# Mutations in an antibody Fv against an aminohydrolase cupin domain

The starting design was an antibody Fv placed against an (S)-ureidoglycine aminohydrolase cupin domain-containing protein from Alcaligenaceae. All structures and binding outcomes here were predicted by computation, not measured in an assay.

Target: MKSRFILIKRAKGESSLFESLAAKNIVAGNPEQKLWPLYEDAPTGQRAGVWESEAGSWQVEISGYTEFCVLTEGSVAVVDENQTEHLLEAGDSLVMQDGFRGVWKVADRVKKYYFIVNQTSSNHDA

Starting Fv: VH: EVKLEESGAELVRPGASVTLSCAASGYTKTYYLDHWVKQPPVGGLEWIGTLDDQLDSAAYNQNFKGRATLTADKSSSTAYMELRSLTSEDSAVYYCTRWKRLPHMSPGDELIDYWGQGTSVTVSS VL: DIQMTQSPSSLSASLGGKVTITCQSSQDIYKQLGWYQHKPGKGPRLLIHYSDRLEPDIPSRFSGSGSGRDYSFSISNLEPEDTATYYCLQSFNYPFTFGAGTKLELK

The two are predicted to dock like this:
């Protein structure tokens, strides 16, 4: 039986996956990052889950996709390409579009739910 | 240090099925995707499909959809590909490969991939 | 499906020379393209990922470039061990797709 309805929730006791940043992308600290992937639709490049990071700062680049996320714990300062710093706290949400480049700065830790969809081309051939 | 060992060569008849295995050693706690790739005797490489063992989900090349099934045994770190309804066109070397999934906000990070040695499948009447 | 058009299908070149191979995708793949070397009896070997990032332990005479739909791969100072078939692979969207390959032979 196939469903078009997908629950995005983290089961109790589900183990995380560690994400390792390359040293060249780390700006400060040693932010350990964890990922709980909870959904992926491979044909559309849609994916969702929970992500968290310990304290630190790193370079962020969004390429080929759009991300919506909501912070559920902690806070982050997002530095955009104009060097403008935007503080986000638990309960805040954001969209990062294809082409965004910036720095995420986490003083303590941060946790978010995310939804990502890959960019689609404008295709006139049917 | 991850190593992928693929199962041995197969000689099968048309219409049969084959199941190929790919055992990983040198485990890490990193998010990996398992891919399978076909090398026909004439022509180039063809991606068959990808299994995300964390989500228990798979994506398939349309040329193999309905004939290929990707599975994994997490306890033994072994990936499997079943290929059904074999024809002479399925005679090829089949590779398993395991890719580290890149962090979703860092697309320029290092890609780490591991490849098996390949499994030869010969389909003959 | 994203189609990858790889050119040329074959090359013959002299030791110490330079060759360039191109791949064009049917849509933007946002630099999510790798270049692989494949020799008979061995699994494919990743040389370059994300269009232009050289893998560890790969000599700097290998290089890549490109974005959008147009990508290039070059080998300079050709050596005998560079005889192989080379493939581009897009990994932006499923199904992942290889270029048709370029067979390189040295004289």
């Amino acid at each position: 039986m196939k469903s078009r309805f997908i629950l995005i929730k983290r089961a109790k006791g589900e183990s995380s996956l560690f994400e390792s940043l390359a040293a060249k992308n780390i700006v400060a600290g040693n932010p350990e990052q964890k990922l709980w992937p909870l959904y992926e639709d491979a044909p559309t490049g849609q994916r969702a889950g929970v992500w968290e990071s310990e304290a630190g700062s790193w370079q962020v680049e969004i390429s080929g996709y759009t991300e919506f996320c909501v912070l559920t714990e902690g806070s982050v300062a997002v530095v955009d390409e104009n060097q403008t710093e935007h503080l986000l706290e638990a309960g805040d949400s954001l969209v990062m579009q294809d082409g965004f480049r910036g720095v995420w700065k986490v003083a303590d830790r941060v946790k978010k739910y995310y939804f990502i969809v890959n960019q689609t081309s404008s295709n006139h051939d049917a | 240090e991850v190593k992928l060992e693929e199962s041995g060569a197969e000689l099968v008849r048309p219409g049969a099925s084959v199941t190929l295995s790919c055992a990983a050693s040198g485990y890490t706690k990193t998010y990996y995707l398992d891919h399978w790739v076909k090398q026909p005797p004439v022509g180039g490489l063809e991606w068959i499909g990808t299994l995300d063992d964390q989500l228990d989900s798979a994506a398939y090349n349309q040329n193999f959809k309905g004939r290929a099934t990707l599975t994994a045994d997490k306890s033994s770190s072994t990936a499997y590909m079943e290929l059904r309804s074999l024809t002479s066109e399925d005679s090829a070397v089949y590779y398993c490969t395991r890719w580290k999934r890149l962090p979703h906000m860092s697309p320029g990070d290092e890609l780490i991939d591991y490849w098996g040695q390949g499994t030869s499948v010969t389909v003959s009447s | 499906d994203i189609q990858m058009t790889q050119s040329p299908s074959s090359l013959s070149a002299s030791l110490g020379g330079k060759v360039t191979i191109t791949c064009q995708s049917s849509q933007d793949i946002y630099k999510q393209l790798g270049w692989y070397q494949h020799k008979p009896g061995k699994g494919p070997r990743l040389l370059i990922h994300y269009s232009d990032r050289l893998e560890p332990d790969i000599p700097s005479r290998f290089s890549g470039s490109g974005s959008g739909r147009d990508y290039s791969f070059s080998i300079s100072n050709l050596e005998p061990e560079d005889t192989a078939t080379y493939y581009c692979l897009q990994s932006f969207n499923y199904p992942f797709t290889f270029g048709a390959g370029t067979k390189l032979e040295l004289k």

Binder residues are marked HC (heavy chain) or LC (light chain) and numbered sequentially along each chain; unmarked residues are the target's.

HC L55 lay along the strand from P37 to E40, and HC R101 formed a salt bridge with E40. In CDR-H3, HC H104 and HC M105 met W51, the latter also reaching V60 and W104. The light chain covered G64, N118 and Q119.

## Trial 1: HC G108->S

HC G108, in CDR-H3, had no lasting contact with the target. With serine there, the design was expected to be a stronger binder, and the mutation was kept. The serine only grazed E61, but HC M105 gained I62 and E67, and HC D109 reached K24. Replacing a flexible glycine may have steadied the loop.

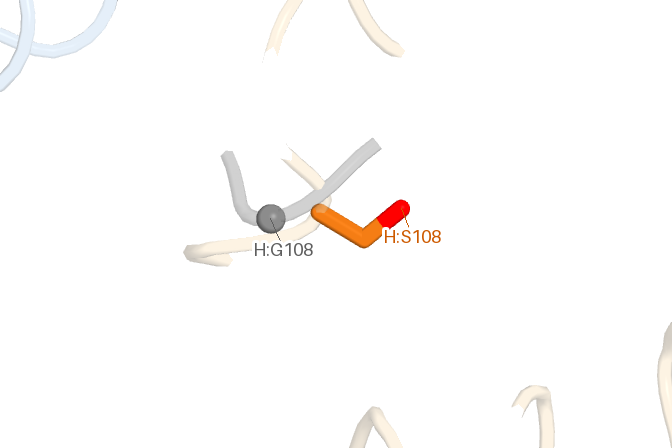
HC G108->S, with no target residue near enough to draw; close-ups show old side chains in gray, new ones in orange and target residues in blue. In every panel, a dashed line is a polar contact in that particular model; the text counts only contacts that most of the models share.

## Trial 2: HC D52->N/P107->S

HC D52, in CDR-H2, sat near the like-charged E40, while HC P107 rested against N25, Q59 and E61. The pair gave a stronger predicted binder and was carried forward. The pose shifted: HC N52 hydrogen-bonded to E40, HC S107 met L21, and HC S57 bonded to the A42 backbone, although HC R101 lost its salt bridge. Relief of charge repulsion plausibly helped, but neither mutation was tested alone.

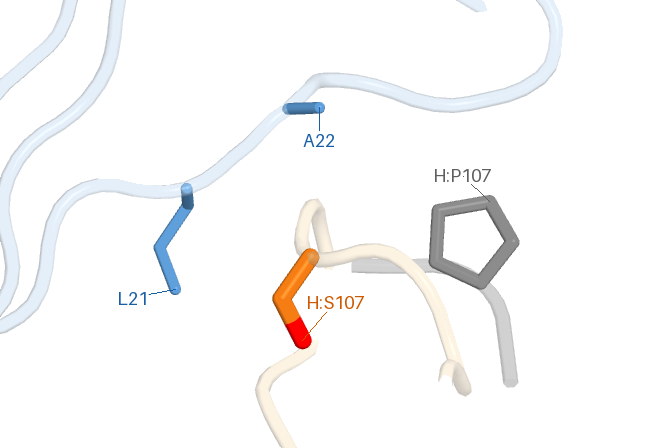
HC P107->S near L21 and A22, with the old binder overlaid on the new pose.

## Trial 3: LC F92->M

LC F92, in CDR-L3, lay against G64 and N118, its backbone hydrogen-bonded to N118. The methionine variant was expected to be a weaker binder and was dropped. It kept that bond and contacted G64 and Q119. A flexible, nonpolar chain may suit this polar patch poorly, though the contacts did not clearly explain the loss.

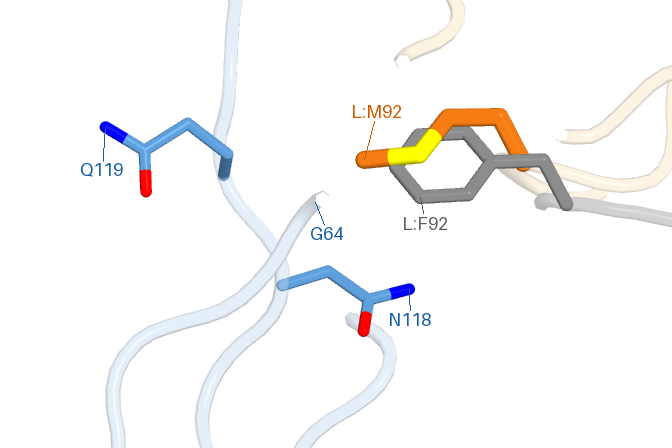
LC F92->M beside G64, N118 and Q119.

## Trial 4: HC T30->S

HC T30, in CDR-H1, brushed L17 and E19. Predicted binding was about unchanged, so the best design so far stood. Serine still grazed E19, suggesting that the threonine methyl group contributed little.

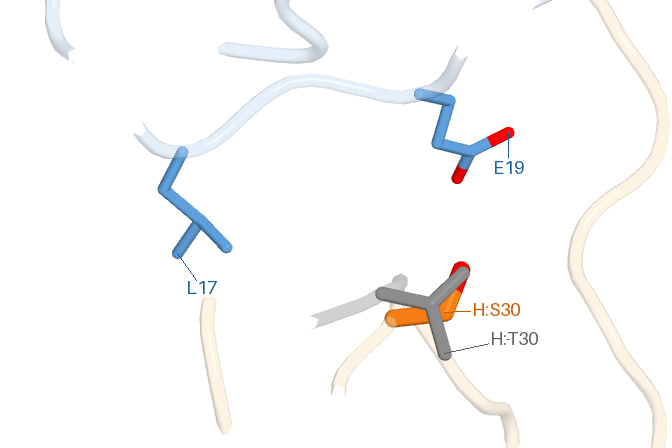
HC T30->S beside L17 and E19.

## Trial 5: HC H104->N/LC Y30->K

HC H104 nestled against L35, W51 and Y114, and LC Y30, in CDR-L1, covered S63, G64 and Q119. A far weaker binder was expected from this pair, which was discarded. In a shifted pose, HC N104 made a backbone hydrogen bond to Y65 and LC K30 a salt bridge with D98, while LC F92 and LC N93 lost their bonds to N118. The new polar contacts apparently could not replace the packing of the rings.

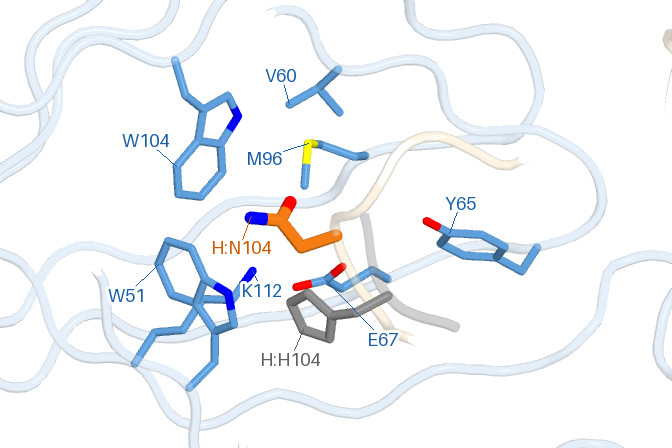
HC H104->N among W51, V60, Y65, E67, M96, W104 and K112.

## Trial 6: HC A58->E/K100->I/P103->R/LC Y30->W

The heavy-chain residues made only glancing contacts: HC A58 with A42 and P43, HC K100 with E19, and HC P103 with R47. LC Y30 covered S63, G64 and Q119. Together the mutations gave a stronger predicted binder, which became the best design so far.

LC W30 kept the tyrosine's contacts and hydrogen-bonded to D98. HC E58 remained peripheral, and HC I100 and HC R103 had no persistent partner. Elsewhere, HC K29 and HC Y31 bonded to E19, and HC H104 to K112. The benefit may have been partly indirect and could not be assigned to one mutation.

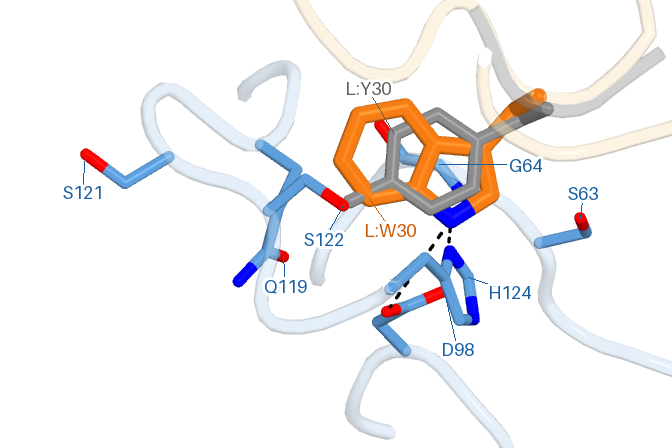
LC Y30->W near S63, G64, D98 and Q119.

## Trial 7: HC S57->I/M105->I

HC S57 touched E40 and hydrogen-bonded to the A42 backbone. HC M105 reached among W51, V60, M96, W104 and K112. This variant was expected to be a much weaker binder and was rejected. It could not be placed reliably on the target. Isoleucine lacks serine's hydroxyl and is shorter and more branched than methionine, so either site could have suffered.

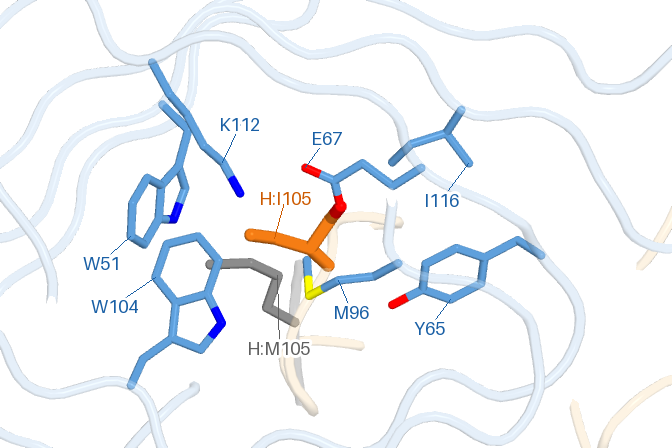
HC M105->I among W51, Y65, E67, M96, W104, K112 and I116.

## Trial 8: HC S106->G/S107->P

HC S106 hydrogen-bonded to the E61 backbone, while HC S107 touched L21 and bonded to Q33. The prediction hardly moved, and the pair was not adopted. HC G106 held E61 through its own backbone, and HC P107 settled against N25. These substitute contacts may have made the serines dispensable.

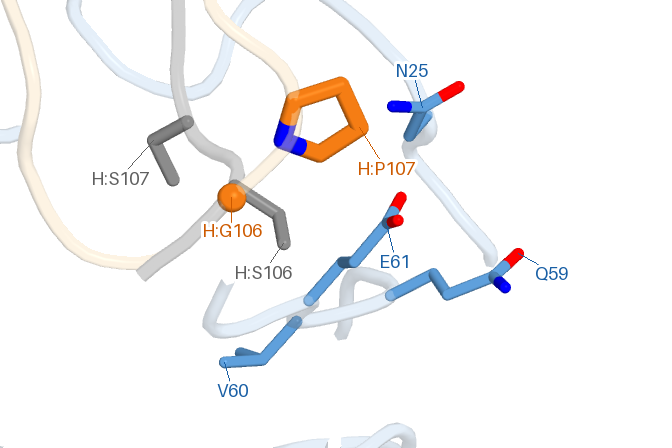
HC S106->G/S107->P near N25, Q59, V60 and E61, with the old binder overlaid on the new pose.

## Trial 9: HC L55->K/A59->I/H104->W/S107->E

HC L55 spanned P37 to E40, and HC A59 met P43. HC H104 contacted L35, W51, Y114 and K112, and HC S107 contacted L21 and Q33. The result was a far weaker predicted binder, and it was set aside. No dependable pose emerged. Charges at packing sites or extra bulk in snug spaces could have been responsible.

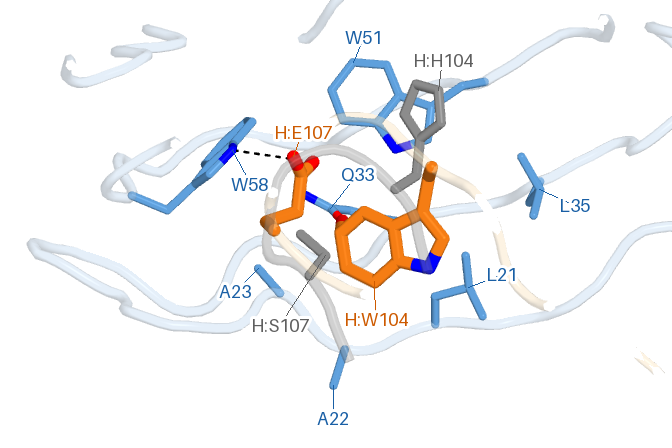
HC H104->W/S107->E near L21, Q33, L35, W51 and W58.

## Trial 10: HC Y31->R/S106->P

HC Y31 lay against E19 and P37, its backbone bonded to E19, and HC S106 bonded to the E61 backbone. The design was expected to be a weaker binder and was not kept. HC R31 retained only P37, and HC P106 merely brushed Y65. The HC K29 salt bridge with E19 and the HC H104 bond to K112 disappeared. Losing the ring may have loosened CDR-H1, while proline, unlike serine or glycine, cannot donate a hydrogen bond.

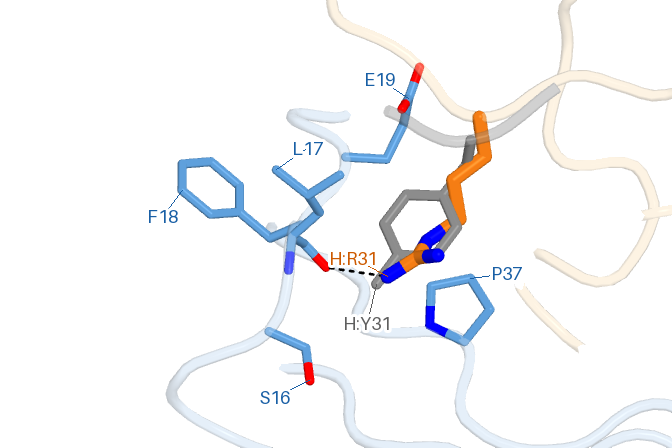
HC Y31->R near S16, L17, F18, E19 and P37.

## Trial 11: HC L55->I/S108->D

HC L55 ran from P37 to E40, and HC S108 touched L21. Neither a stronger nor a weaker binder was expected, so the best design so far remained. HC I55 kept L38 through E40, and HC D108 formed a backbone-to-backbone bond with A22. This may have offset the lost hydrogen bonds from HC N52 to E40 and HC S57 to A42.

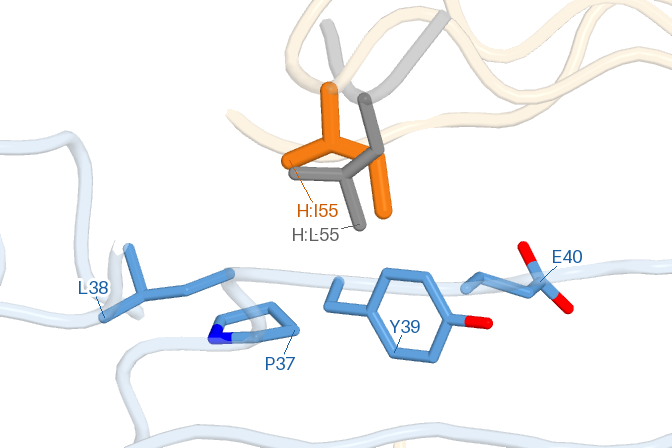
HC L55->I along P37, L38, Y39 and E40.

## Trial 12: HC Y31->V/S57->K

HC Y31 engaged E19 and P37, and HC S57 engaged E40 and the A42 backbone. Predicted binding was far weaker, and the pair was abandoned. HC V31 kept only P37, while HC K57 just skimmed K2 and D41. HC K29 lost its salt bridge with E19, and the CDR-H2 contacts rearranged. Valine was possibly too small to replace the ring, or lysine too long for the serine's site.

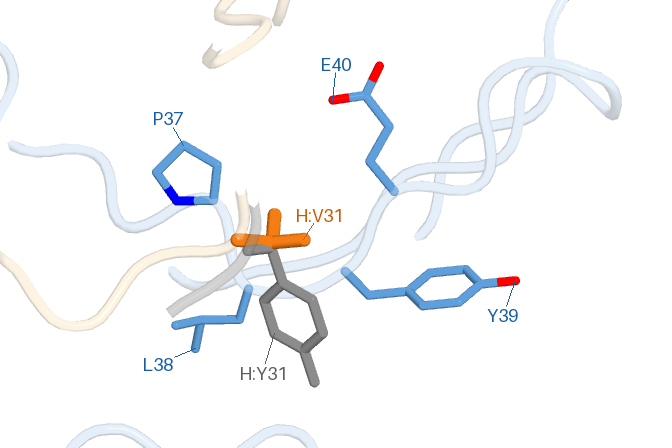
HC Y31->V near P37, L38, Y39 and E40, with the old binder overlaid on the new pose.

## Trial 13: LC W30->Y/F92->Q

LC W30 covered S63, G64, D98 and Q119 and hydrogen-bonded to D98. LC F92 lay against G64, N118 and Q119. This pair was expected to make a stronger binder and was adopted. LC Y30 covered the same residues without the D98 bond. LC Q92 kept the backbone bond to N118 and added bonds to the G64 and Q119 backbones, and LC N93 also bonded to Q119. An amide can satisfy exposed backbone groups as methionine cannot, a plausible but unisolated explanation.

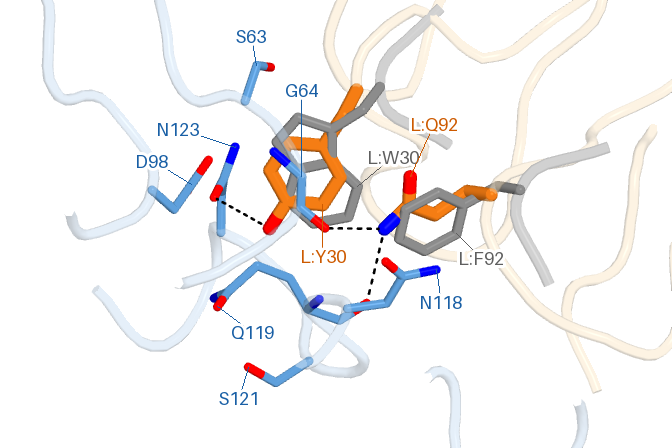
LC W30->Y/F92->Q near S63, G64, D98, N118 and Q119.

## Trial 14: HC K29->Q/R103->P/S107->I/LC Q92->F

HC K29 formed a salt bridge with E19. HC R103 bonded to the S63 backbone and, through its own backbone, to the like-charged R47. HC S107 bonded to Q33, and LC Q92 to G64, N118 and Q119. Expected binding stayed about level, and the mutations were not kept.

HC Q29 lost contact, but HC P103 met P37 and R47, HC I107 met L21 and W51, and LC F92 lay against G64 and N118. New packing may have balanced the lost polar bonds.

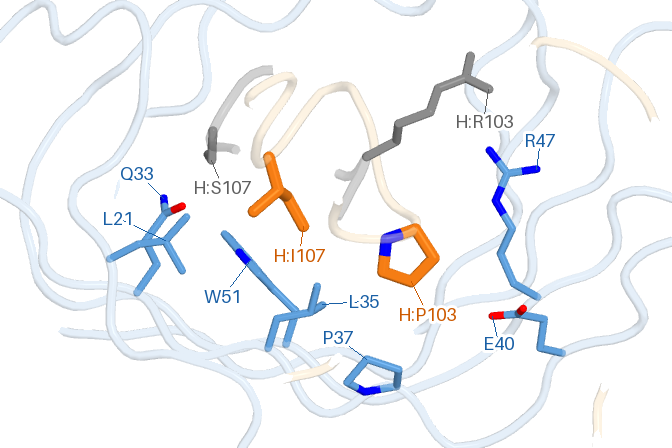
HC R103->P/S107->I near L21, Q33, P37, R47 and W51, with the old binder overlaid on the new pose.

## The resulting design

The best design overall came from trial 13 and carried HC D52->N/A58->E/K100->I/P103->R/P107->S/G108->S/LC F92->Q. It was expected to be a far stronger binder than the start, and its interface was modelled with confidence.

Final Fv: VH: EVKLEESGAELVRPGASVTLSCAASGYTKTYYLDHWVKQPPVGGLEWIGTLNDQLDSEAYNQNFKGRATLTADKSSSTAYMELRSLTSEDSAVYYCTRWIRLRHMSSSDELIDYWGQGTSVTVSS VL: DIQMTQSPSSLSASLGGKVTITCQSSQDIYKQLGWYQHKPGKGPRLLIHYSDRLEPDIPSRFSGSGSGRDYSFSISNLEPEDTATYYCLQSQNYPFTFGAGTKLELK

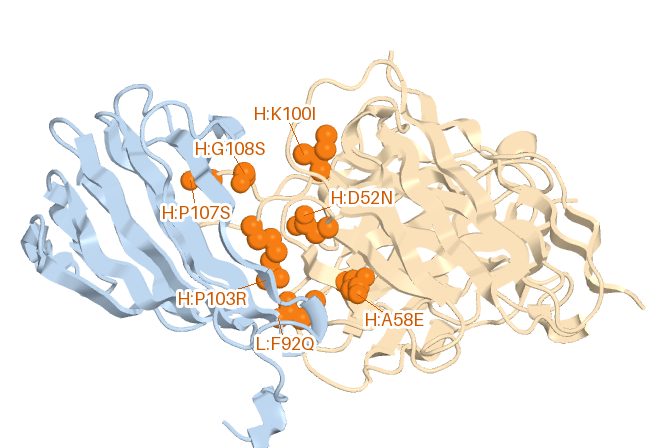
The final complex, with the target in pale blue, the binder in pale orange and side chains differing from the start as orange spheres.

## What the predictions favored against this target

The predictions favored HC H104 and HC M105 on the largely hydrophobic surface around W51, with tyrosine at HC 31 bridging E19 and P37. Along P37 to A42, they favored leucine or isoleucine at HC 55, serine at HC 57, and a neutral amide instead of an acid at HC 52, facing E40. Around G64 and Q119, they favored an aromatic ring at LC 30 and glutamine at LC 92, where phenylalanine was workable and methionine poorer. HC 30, 107 and 108 accepted some variation.

Every variant that replaced HC Y31, HC S57, HC H104 or HC M105 was predicted to bind more weakly, as were those with lysine at HC 55 or LC 30, or proline at HC 106. These mutations always came with others, so they are changes to avoid provisionally, without individual blame.